Interviewer: The target is a DUF460 domain-containing protein from Thermoproteota.

Target sequence: MVAIDYSRSFKYIGLVAAREHVIKRSSFLNRASWVKHVADLPRREKLVYLRRFPSRLARVLEYLVHVKWFNSVEACNTFIKTLNPAIVVVDPKLHLHIDYPRRILEDEVKKRYEKILALLADNIAYYSYWALEVREKLEELRRILK

Starting minibinder sequence: MSDREYVITFFAPEDGRRPPSALVYSNDPDESTFREIPLPGFRLDTDAEIEAAAAELRRRLGAPVRVIRD

Folding the sequences together gives this model.
Amino acid sequence: MVAIDYSRSFKYIGLVAAREHVIKRSSFLNRASWVKHVADLPRREKLVYLRRFPSRLARVLEYLVHVKWFNSVEACNTFIKTLNPAIVVVDPKLHLHIDYPRRILEDEVKKRYEKILALLADNIAYYSYWALEVREKLEELRRILK
Amino acid sequence: MSDREYVITFFAPEDGRRPPSALVYSNDPDESTFREIPLPGFRLDTDAEIEAAAAELRRRLGAPVRVIRD
């Protein structure tokens, strides 16, 4: 099972791949219970969430097969075809650009583990955007303003 | 052979059975995997210890590293 999501008009695409029987386990569900849709968080809460994200992600990495970001739809499509997954869970807007036949909208998933995997893909996309663009700019401005 | 830079966050797992480790990813879309690198035998309590762990990761990764401290 693969979930994909995006940030910044597909400049940051998050992909998370897992075996369905692994992410059904209560051990994964309990360790991944922290996942939220980052864009919905108030700004202050969002910053706390993003700063804690690496340690929280690390606790669940052993349950996942792939955790990646991509800078293009083309690279993401190529990787999905190479994986040949049973299903891809995808955001409705990104869905229009994915040509893999076995795909479902993230709004259509019903199982908790499917929702968690989709939220992890959201988090990877957003965290990559934040860590590689937003945080970098803030650190540069702080150095200039000293 | 690129301008690749790895981004590092250090942490200690809660269960005490695992060594200190680093979450590692890069700014290069061709090396975009998030992974954990265990750091057995390292301490991460002081700036000097963190610098030593970062130097070891720079040696292993063969590229510059940036430590993000939260």
């Amino acid at each position: 099972m693969v979930a994909i999501d995006y940030s910044r008009s597909f400049k940051y695409i998050g992909l998370v791949a897992a075996r369905e029987h692994v992410i059904k386990r209560s051990s994964f569900l309990n360790r991944a219970s922290w996942v939220k849709h980052v864009a919905d968080l108030p700004r202050r809460e969002k910053l706390v969430y993003l700063r804690r994200f690496p340690s929280r992600l690390a606790r669940v990495l052993e349950y996942l097969v792939h955790v990646k970001w991509f800078n293009s739809v083309e690279a993401c499509n190529t990787f999905i075809k190479t994986l040949n997954p049973a299903i891809v869970v995808v955001d409705p807007k990104l869905h229009l650009h994915i040509d893999y036949p076995r795909r479902i909208l993230e709004d259509e998933v019903k199982k908790r583990y499917e929702k968690i995997l989709a939220l992890l893909a959201d988090n990877i996309a957003y965290y990559s955007y934040w860590a590689l663009e937003v945080r970098e700019k803030l650190e540069e401005l702080r150095r200039i303003l000293k | 052979m690129s301008d690749r830079e790895y981004v590092i966050t250090f942490f200690a797992p809660e269960d005490g059975r695992r060594p200190p480790s680093a979450l590692v990813y890069s700014n290069d879309p061709d090396e975009s995997t998030f992974r954990e690198i265990p750091l057995p035998g390292f301490r991460l309590d002081t700036d000097a210890e963190i610098e030593a762990a970062a130097a070891e990761l720079r040696r292993r990764l063969g590229a510059p590293v940036r430590v993000i401290r939260d």

Designer: Every structure and binding outcome here is a computed prediction, not a measurement.

Interviewer: The first variant changes the binder's alanine 12 to valine, at a loop position with no steady target contact. What is the expected effect?

Designer: Essentially none is expected. Val12 finds no lasting partner either, so the starting design remains the baseline.

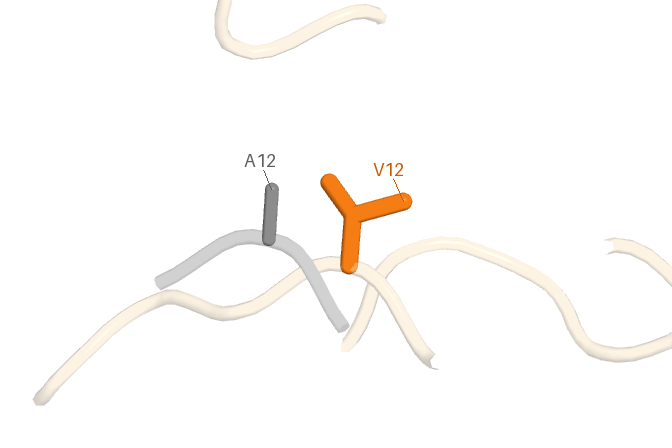
Alanine 12 to valine, with no target residue close enough to draw; close-ups show old side chains gray, new ones orange and target residues blue. These views use one predicted model apiece and draw its polar contacts as dashes; the text goes by what most predictions agree on, which may be fewer bonds.

Interviewer: Take threonine 9 to alanine, glutamate 36 to arginine and aspartate 70 to leucine. On the target, Thr9 rests on Pro54, Glu36 grazes Ala58 and Leu61, and Asp70 lies against Arg51 and salt-bridges Arg135. Does binding rise?

Designer: Yes, predicted binding rises, and all three edits enter the baseline. Ala9 keeps Pro54, Arg36 settles against Ala58, and Leu70 trades the salt bridge for contact with the target's Trp130 while keeping Arg51. Added nonpolar contact may help, but no edit is isolated.

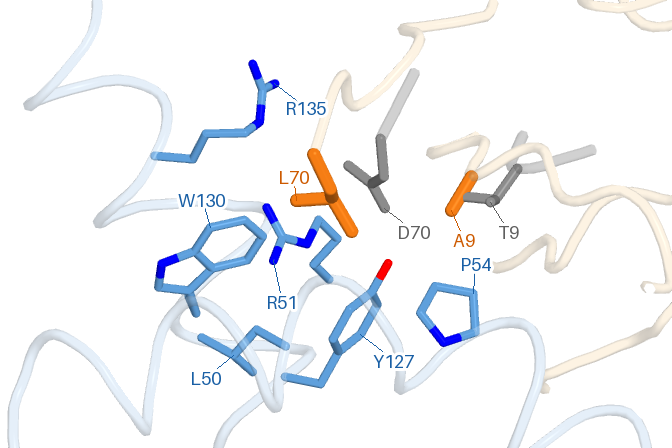
Aspartate 70 to leucine and threonine 9 to alanine, near target Arg51, Pro54, Trp130 and Arg135.

Interviewer: How does binding shift with alanine 9 to glutamate and leucine 23 to phenylalanine? Both strand residues touch the target's Pro54, and Leu23 also meets Leu57.

Designer: The prediction shifts sharply downward, with no reliable placement of the binder. A charge or a bulky ring may fit poorly against this nonpolar helix face.

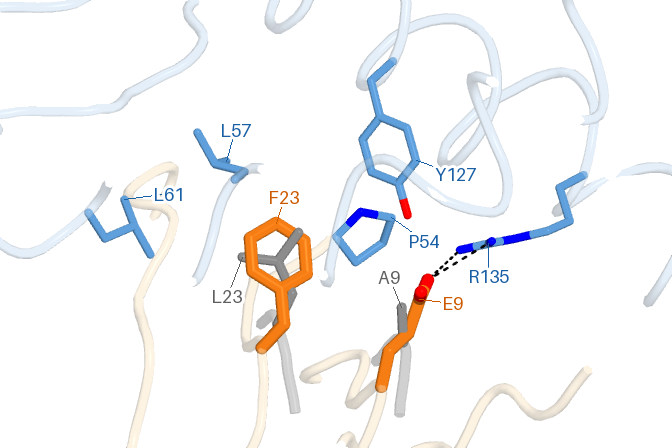
Leucine 23 to phenylalanine and alanine 9 to glutamate, near target Pro54 and Leu57.

Interviewer: What should we expect from arginine 18 to glutamate and leucine 70 to arginine? Arg18 sits near the target's like-charged Arg31, and Leu70 against its Arg51 and Trp130.

Designer: Weaker binding is expected. Glu18 has no steady partner, and Arg70 loses Trp130, only brushing Arg51 and Arg135. Putting a positive charge between those arginines may outweigh any relief at position 18.

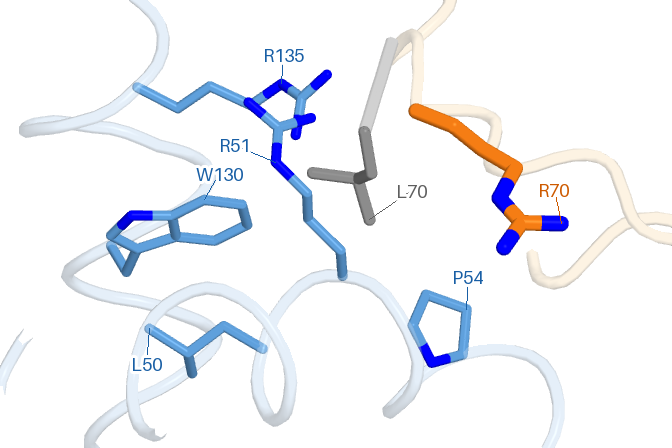
Leucine 70 to arginine, near target Arg51, Trp130 and Arg135.

Interviewer: Next come phenylalanine 34 to glycine and valine 67 to phenylalanine. Phe34 contacts target Val67, Ile124 and Tyr127 and pairs backbones with that valine. The binder's own Val67 has no steady contact. Does binding increase?

Designer: No, predicted binding falls steeply, and the complex becomes uncertain. Glycine probably leaves a hydrophobic pocket empty, though the other edit could contribute.

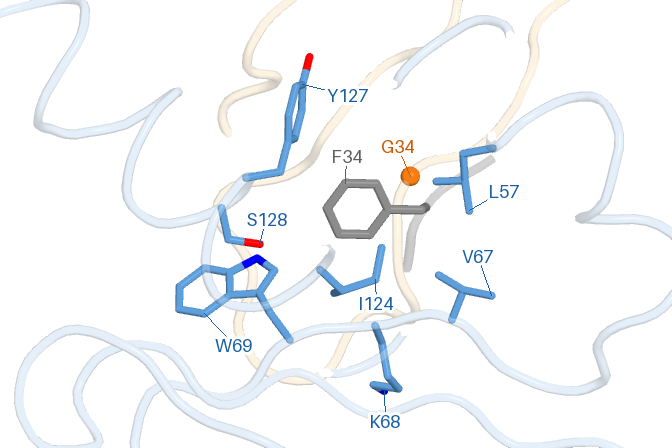
Phenylalanine 34 to glycine, laid onto the baseline pose, near target Val67, Ile124 and Tyr127.

Interviewer: Which way does binding move with tyrosine 25 to arginine, arginine 35 to valine and leucine 70 to aspartate? Tyr25 spans target Trp69, Tyr127, Ser128, Ala131 and Leu132, hydrogen-bonding to Ser128's backbone. Arg35 skims Leu61, and Leu70 meets Arg51 and Trp130.

Designer: It moves far downward in the prediction, leaving no trustworthy arrangement. Replacing a ring with a charge on that largely nonpolar patch is a plausible cause among the three.

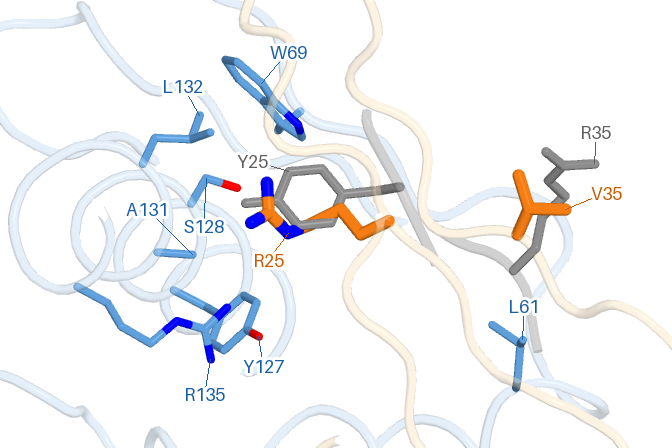
Tyrosine 25 to arginine and arginine 35 to valine, near target Leu61, Trp69, Tyr127 and Leu132.

Interviewer: What is expected of serine 32 to arginine and arginine 66 to lysine? Ser32 touches the target's Trp69 and hydrogen-bonds to its backbone. Arg66 bonds to the target backbone at Ala131, near Arg135.

Designer: Binding is expected to diminish greatly. Arg32 keeps the backbone pairing and reaches target Phe70 and Asn71, while Lys66 salt-bridges Glu136. However, serine's additional bond to Trp69 disappears, and the binder's Tyr25 loses Ser128 and Ala131. The new contacts apparently cannot compensate.

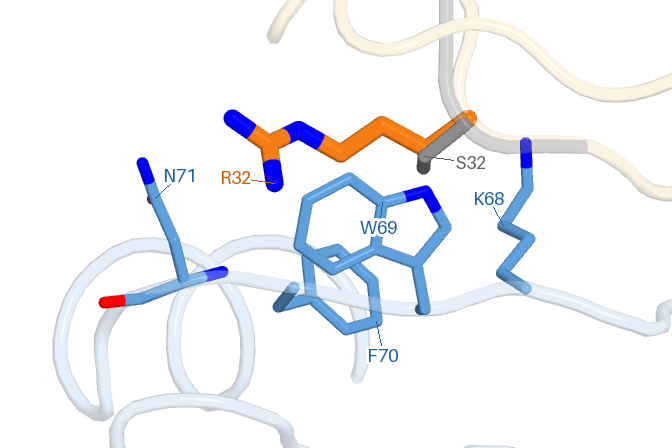
Serine 32 to arginine, near target Trp69, Phe70 and Asn71.

Interviewer: Does binding rise after phenylalanine 34 to histidine, arginine 35 to phenylalanine and leucine 70 to isoleucine? Phe34 occupies the target's Val67 pocket, Arg35 grazes Leu61, and Leu70 touches Arg51 and Trp130.

Designer: No, it is predicted to drop heavily, without a dependable binding mode. Histidine keeps a ring but may be too polar for the pocket; the other edits cloud that reading.

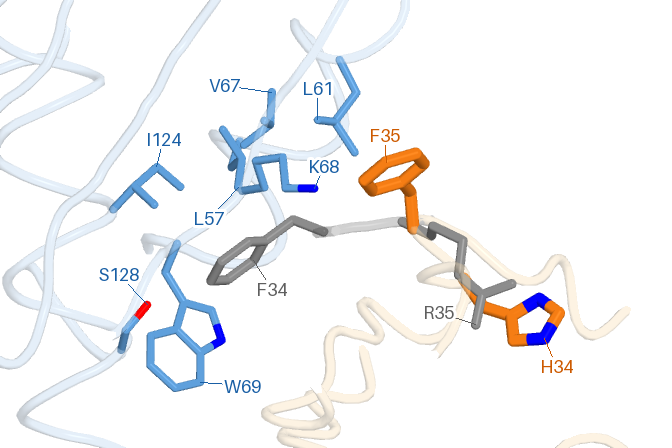
Phenylalanine 34 to histidine and arginine 35 to phenylalanine, laid onto the baseline pose, near target Leu57, Leu61, Val67 and Ile124.

Interviewer: How does binding shift with arginine 36 to aspartate alone? That strand residue leans on the target's Ala58.

Designer: Modelled binding shifts far downward. Asp36 still touches Ala58, but the binder's Tyr25 loses Ala131 and its bond to Ser128. Aspartate likely holds its charge too close to a nonpolar surface, and it also suits strands poorly.

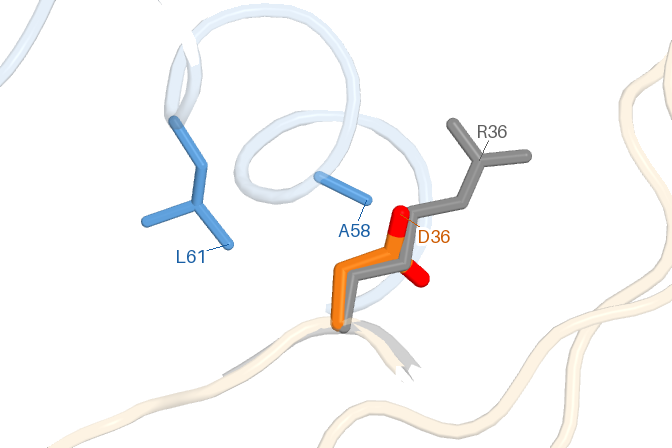
Arginine 36 to aspartate, near target Ala58 and Leu61.

Interviewer: What is the expected effect of arginine 35 to isoleucine, at the edge of target Leu61, with leucine 70 to alanine, against target Arg51 and Trp130?

Designer: A large loss of binding is expected. Ile35 still only skims Leu61, while Ala70 loses Trp130 and scarcely reaches Arg51. Alanine seems too short, although position 35 may matter too.

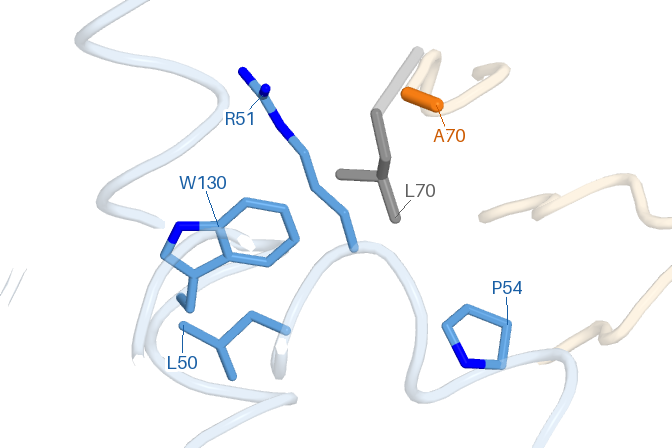
Leucine 70 to alanine, near target Arg51 and Trp130.

Interviewer: Consider arginine 66 to aspartate and isoleucine 68 to methionine. Arg66 bonds to target Ala131 near the like-charged Arg135, and Ile68 rests on Trp130 and Ala131. Does binding improve?

Designer: No, the prediction falls sharply. Asp66 forms a salt bridge with Arg135 but gives up the Ala131 bond, and Met68 exchanges Ala131 for Arg135. Matching charges appears insufficient to offset the altered fit.

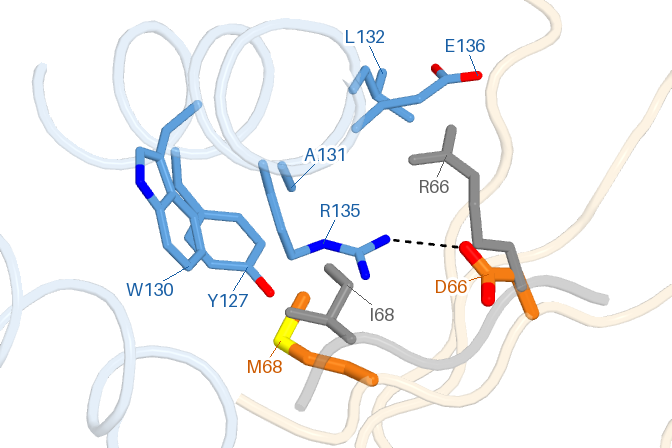
Isoleucine 68 to methionine and arginine 66 to aspartate, near target Trp130, Ala131 and Arg135.

Interviewer: What shift comes with serine 26 to aspartate? Its backbone hydrogen-bonds to the target's Trp69.

Designer: A steep downward one is predicted, and the binder has no convincing position. Aspartate could make the same backbone bond, so the contacts don't explain this. A larger side chain may disturb the binder's own strand.

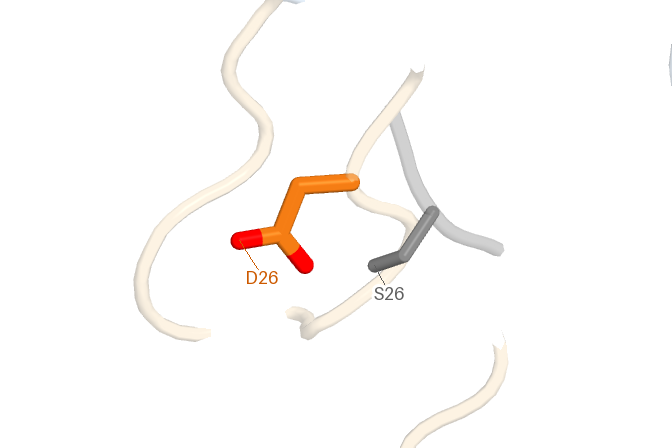
Serine 26 to aspartate, with no target residue close enough to draw.

Interviewer: What do you expect from alanine 9 to valine, aspartate 28 to serine and arginine 66 to lysine? On the target, Ala9 touches Pro54, Asp28 brushes Trp69, and Arg66 bonds to Ala131.

Designer: Much weaker binding is expected. Val9 and Ser28 keep similar contacts, but Lys66 only grazes Glu139, and the binder's Tyr25 loses Trp69 and Ser128. Both variants with Lys66 fare badly, hinting that arginine matters without isolating it.

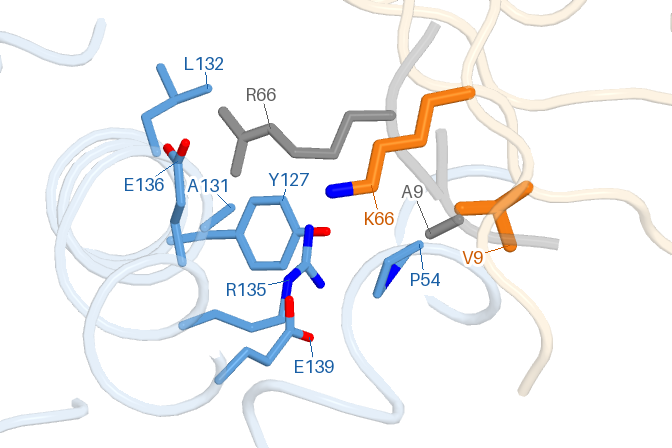
Arginine 66 to lysine and alanine 9 to valine, near target Pro54, Ala131 and Glu139.

Interviewer: Does binding rise with phenylalanine 11 to leucine? This strand residue covers target Pro54, Ser55 and Ala58.

Designer: Yes, it is predicted to rise, and Leu11 joins the baseline. It keeps Ser55 and Ala58. The binder's Glu14 gains a salt bridge to Arg59, while Tyr25 leaves Trp69 and Ser128 and hydrogen-bonds to Tyr127 and Arg135. The smaller side chain may let the binder settle more comfortably against the helix.

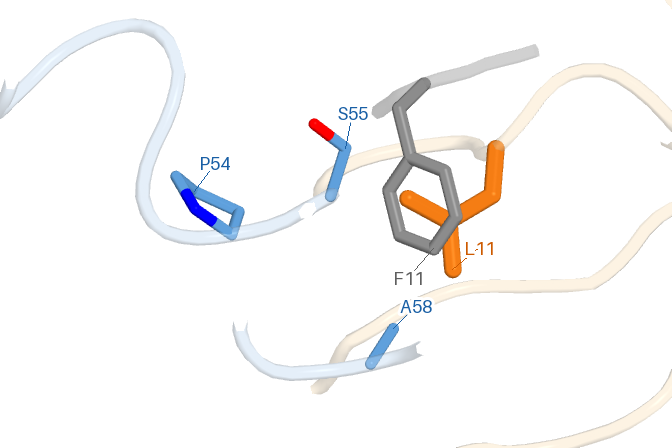
Phenylalanine 11 to leucine, near target Pro54, Ser55 and Ala58.

Interviewer: How does binding respond to serine 26 to asparagine and phenylalanine 34 to alanine? Ser26 bonds to target Trp69, and Phe34 nestles among Leu57, Val67, Ile124 and Tyr127.

Designer: Computed binding drops greatly, with no credible docking. Alanine presumably cannot fill the pocket, and asparagine may disturb position 26 as aspartate seems to.

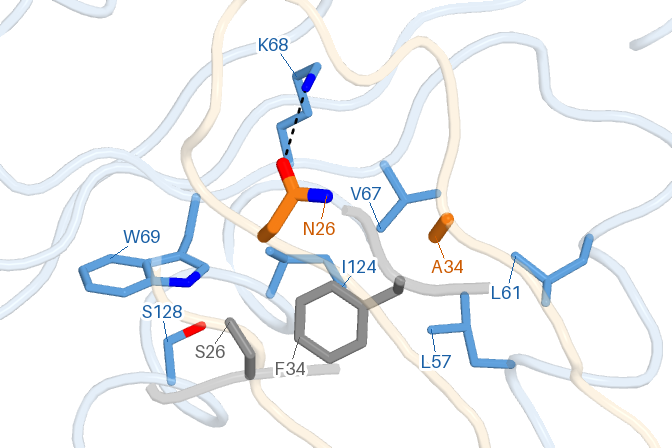
Phenylalanine 34 to alanine and serine 26 to asparagine, near target Leu57, Val67, Trp69 and Ile124.

Interviewer: What is expected from glutamate 14 to aspartate, arginine 36 to glutamine and arginine 66 to leucine? Glu14 salt-bridges target Arg59, Arg36 bonds to Ala58's backbone, and Arg66 now salt-bridges Glu136 and Glu139.

Designer: Binding is expected to weaken. Asp14 loses its partner, Gln36 merely brushes Ala58 and Leu61, and Leu66 lies against Arg135 without the salt bridges. Any of these lost polar contacts could contribute.

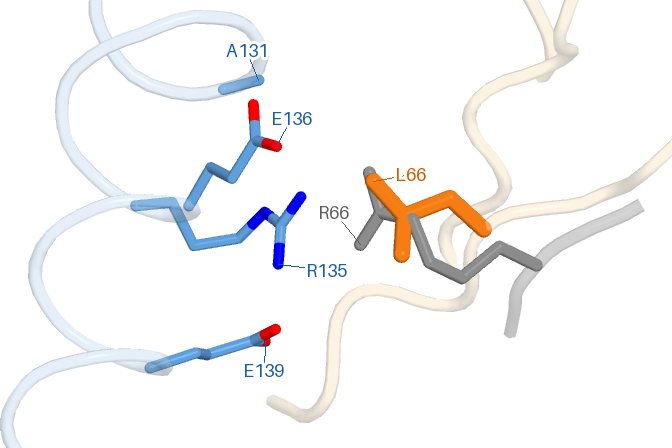
Arginine 66 to leucine, near target Arg135, Glu136 and Glu139.

Interviewer: Does binding increase after leucine 23 to tyrosine, serine 26 to phenylalanine and proline 29 to histidine? Leu23 contacts target Pro54 and Leu57, Ser26 bonds to Trp69, and Pro29 rests on Trp69 and Asn71.

Designer: No, it falls a long way in the prediction, and the placement becomes unreliable. Three bulkier residues may crowd the interface or distort the binder.

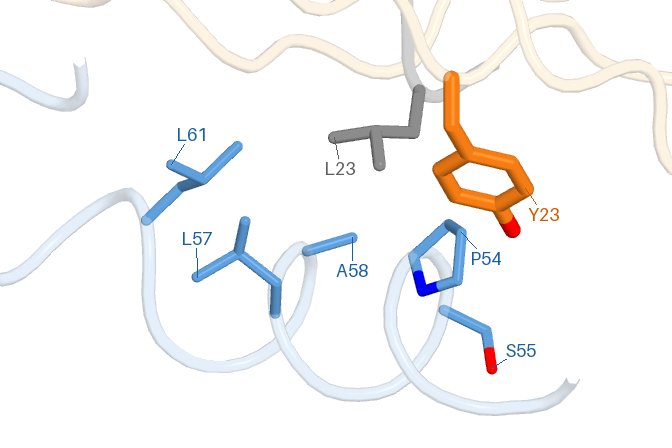
Leucine 23 to tyrosine, near target Pro54, Leu57 and Leu61.

Interviewer: How does binding shift with tyrosine 25 to phenylalanine and arginine 36 to valine? Tyr25 touches target Tyr127 and Ala131 and hydrogen-bonds to Tyr127 and Arg135. Arg36 bonds to Ala58's backbone.

Designer: Predicted binding shifts upward, and both edits enter the baseline. Phe25 spreads across Trp69, Tyr127, Ser128, Ala131 and Leu132, Val36 rests on Ala58, and the binder's Asn27 reaches Leu132. Nonpolar fit seems to outweigh the lost hydrogen bonds, though the credit cannot be divided.

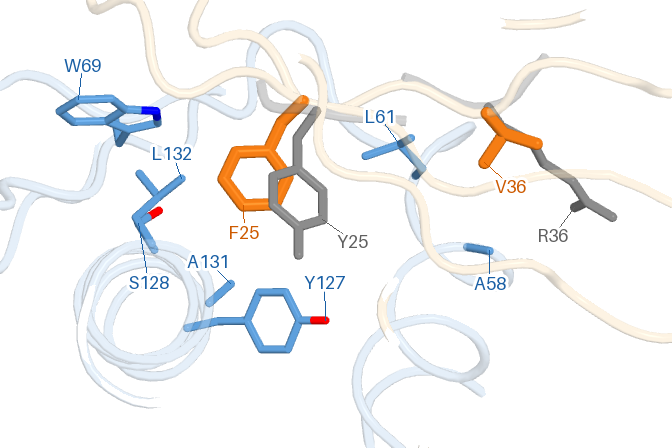
Tyrosine 25 to phenylalanine and arginine 36 to valine, near target Ala58, Trp69, Tyr127 and Leu132.

Interviewer: What is the expected effect of aspartate 28 to tyrosine, a loop position just brushing the target's Trp69?

Designer: It is expected to diminish binding. Tyr28 gets no better hold on Trp69, while the binder's Phe25 loses Ser128 and Asn27 loses Leu132. The ring may unsettle the loop.

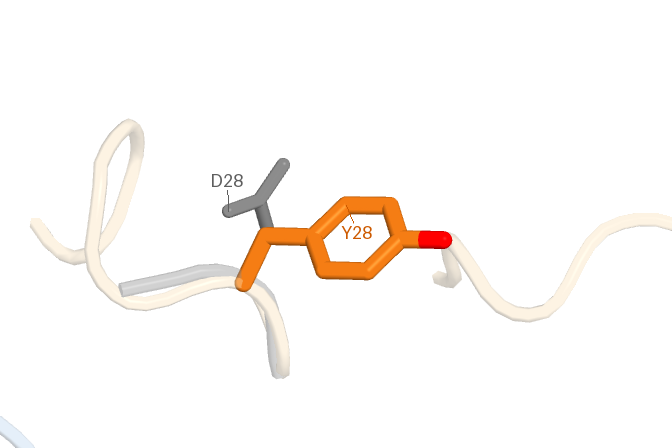
Aspartate 28 to tyrosine, with no target residue close enough to draw.

Interviewer: Which design is best overall?

Designer: The one carrying Ala9, Leu11, Phe25, Val36 and Leu70. It is predicted to bind far better than the start, with a confidently modelled interface.

Final sequence: MSDREYVIAFLAPEDGRRPPSALVFSNDPDESTFRVIPLPGFRLDTDAEIEAAAAELRRRLGAPVRVIRL

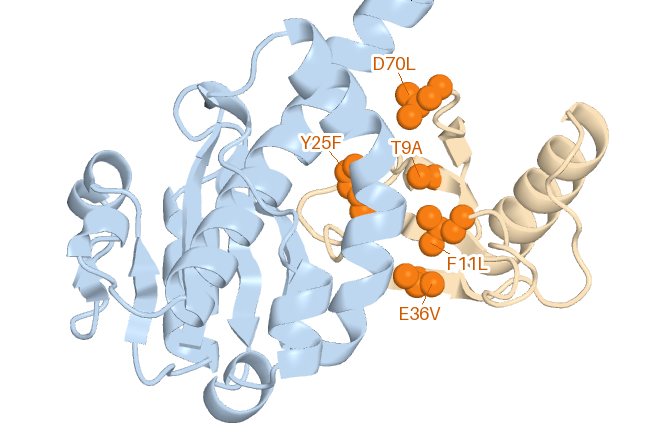
The final complex, with the target pale blue, the binder pale orange and side chains that differ from the start as orange spheres.

Interviewer: What does this target want from a binder?

Designer: The predictions favor a hydrophobic core beside paired backbones. Binder Phe34 fills the pocket of target Leu57, Val67, Ile124 and Tyr127, and Phe25 covers the patch from Trp69 to Leu132. Binder Ser26, Ser32 and Phe34 supply backbone bonds to target Trp69 and Val67, with small serines preferred at the first two positions.

Along the target helix from Pro54 to Ala58, the predictions favor modest nonpolar side chains: Ala9, Leu11, Leu23 and Val36. They also favor binder Leu70 against target Arg51 and Trp130, and keeping Arg66 near Ala131, though neither is tested alone.

The clearest things to avoid are aspartate at binder positions 26 and 36 and tyrosine at 28. Combined edits also argue against shrinking Phe34, adding charge at 9 or 25, and putting rings at 23. A new salt bridge is no guarantee of better predicted binding when the surrounding fit suffers.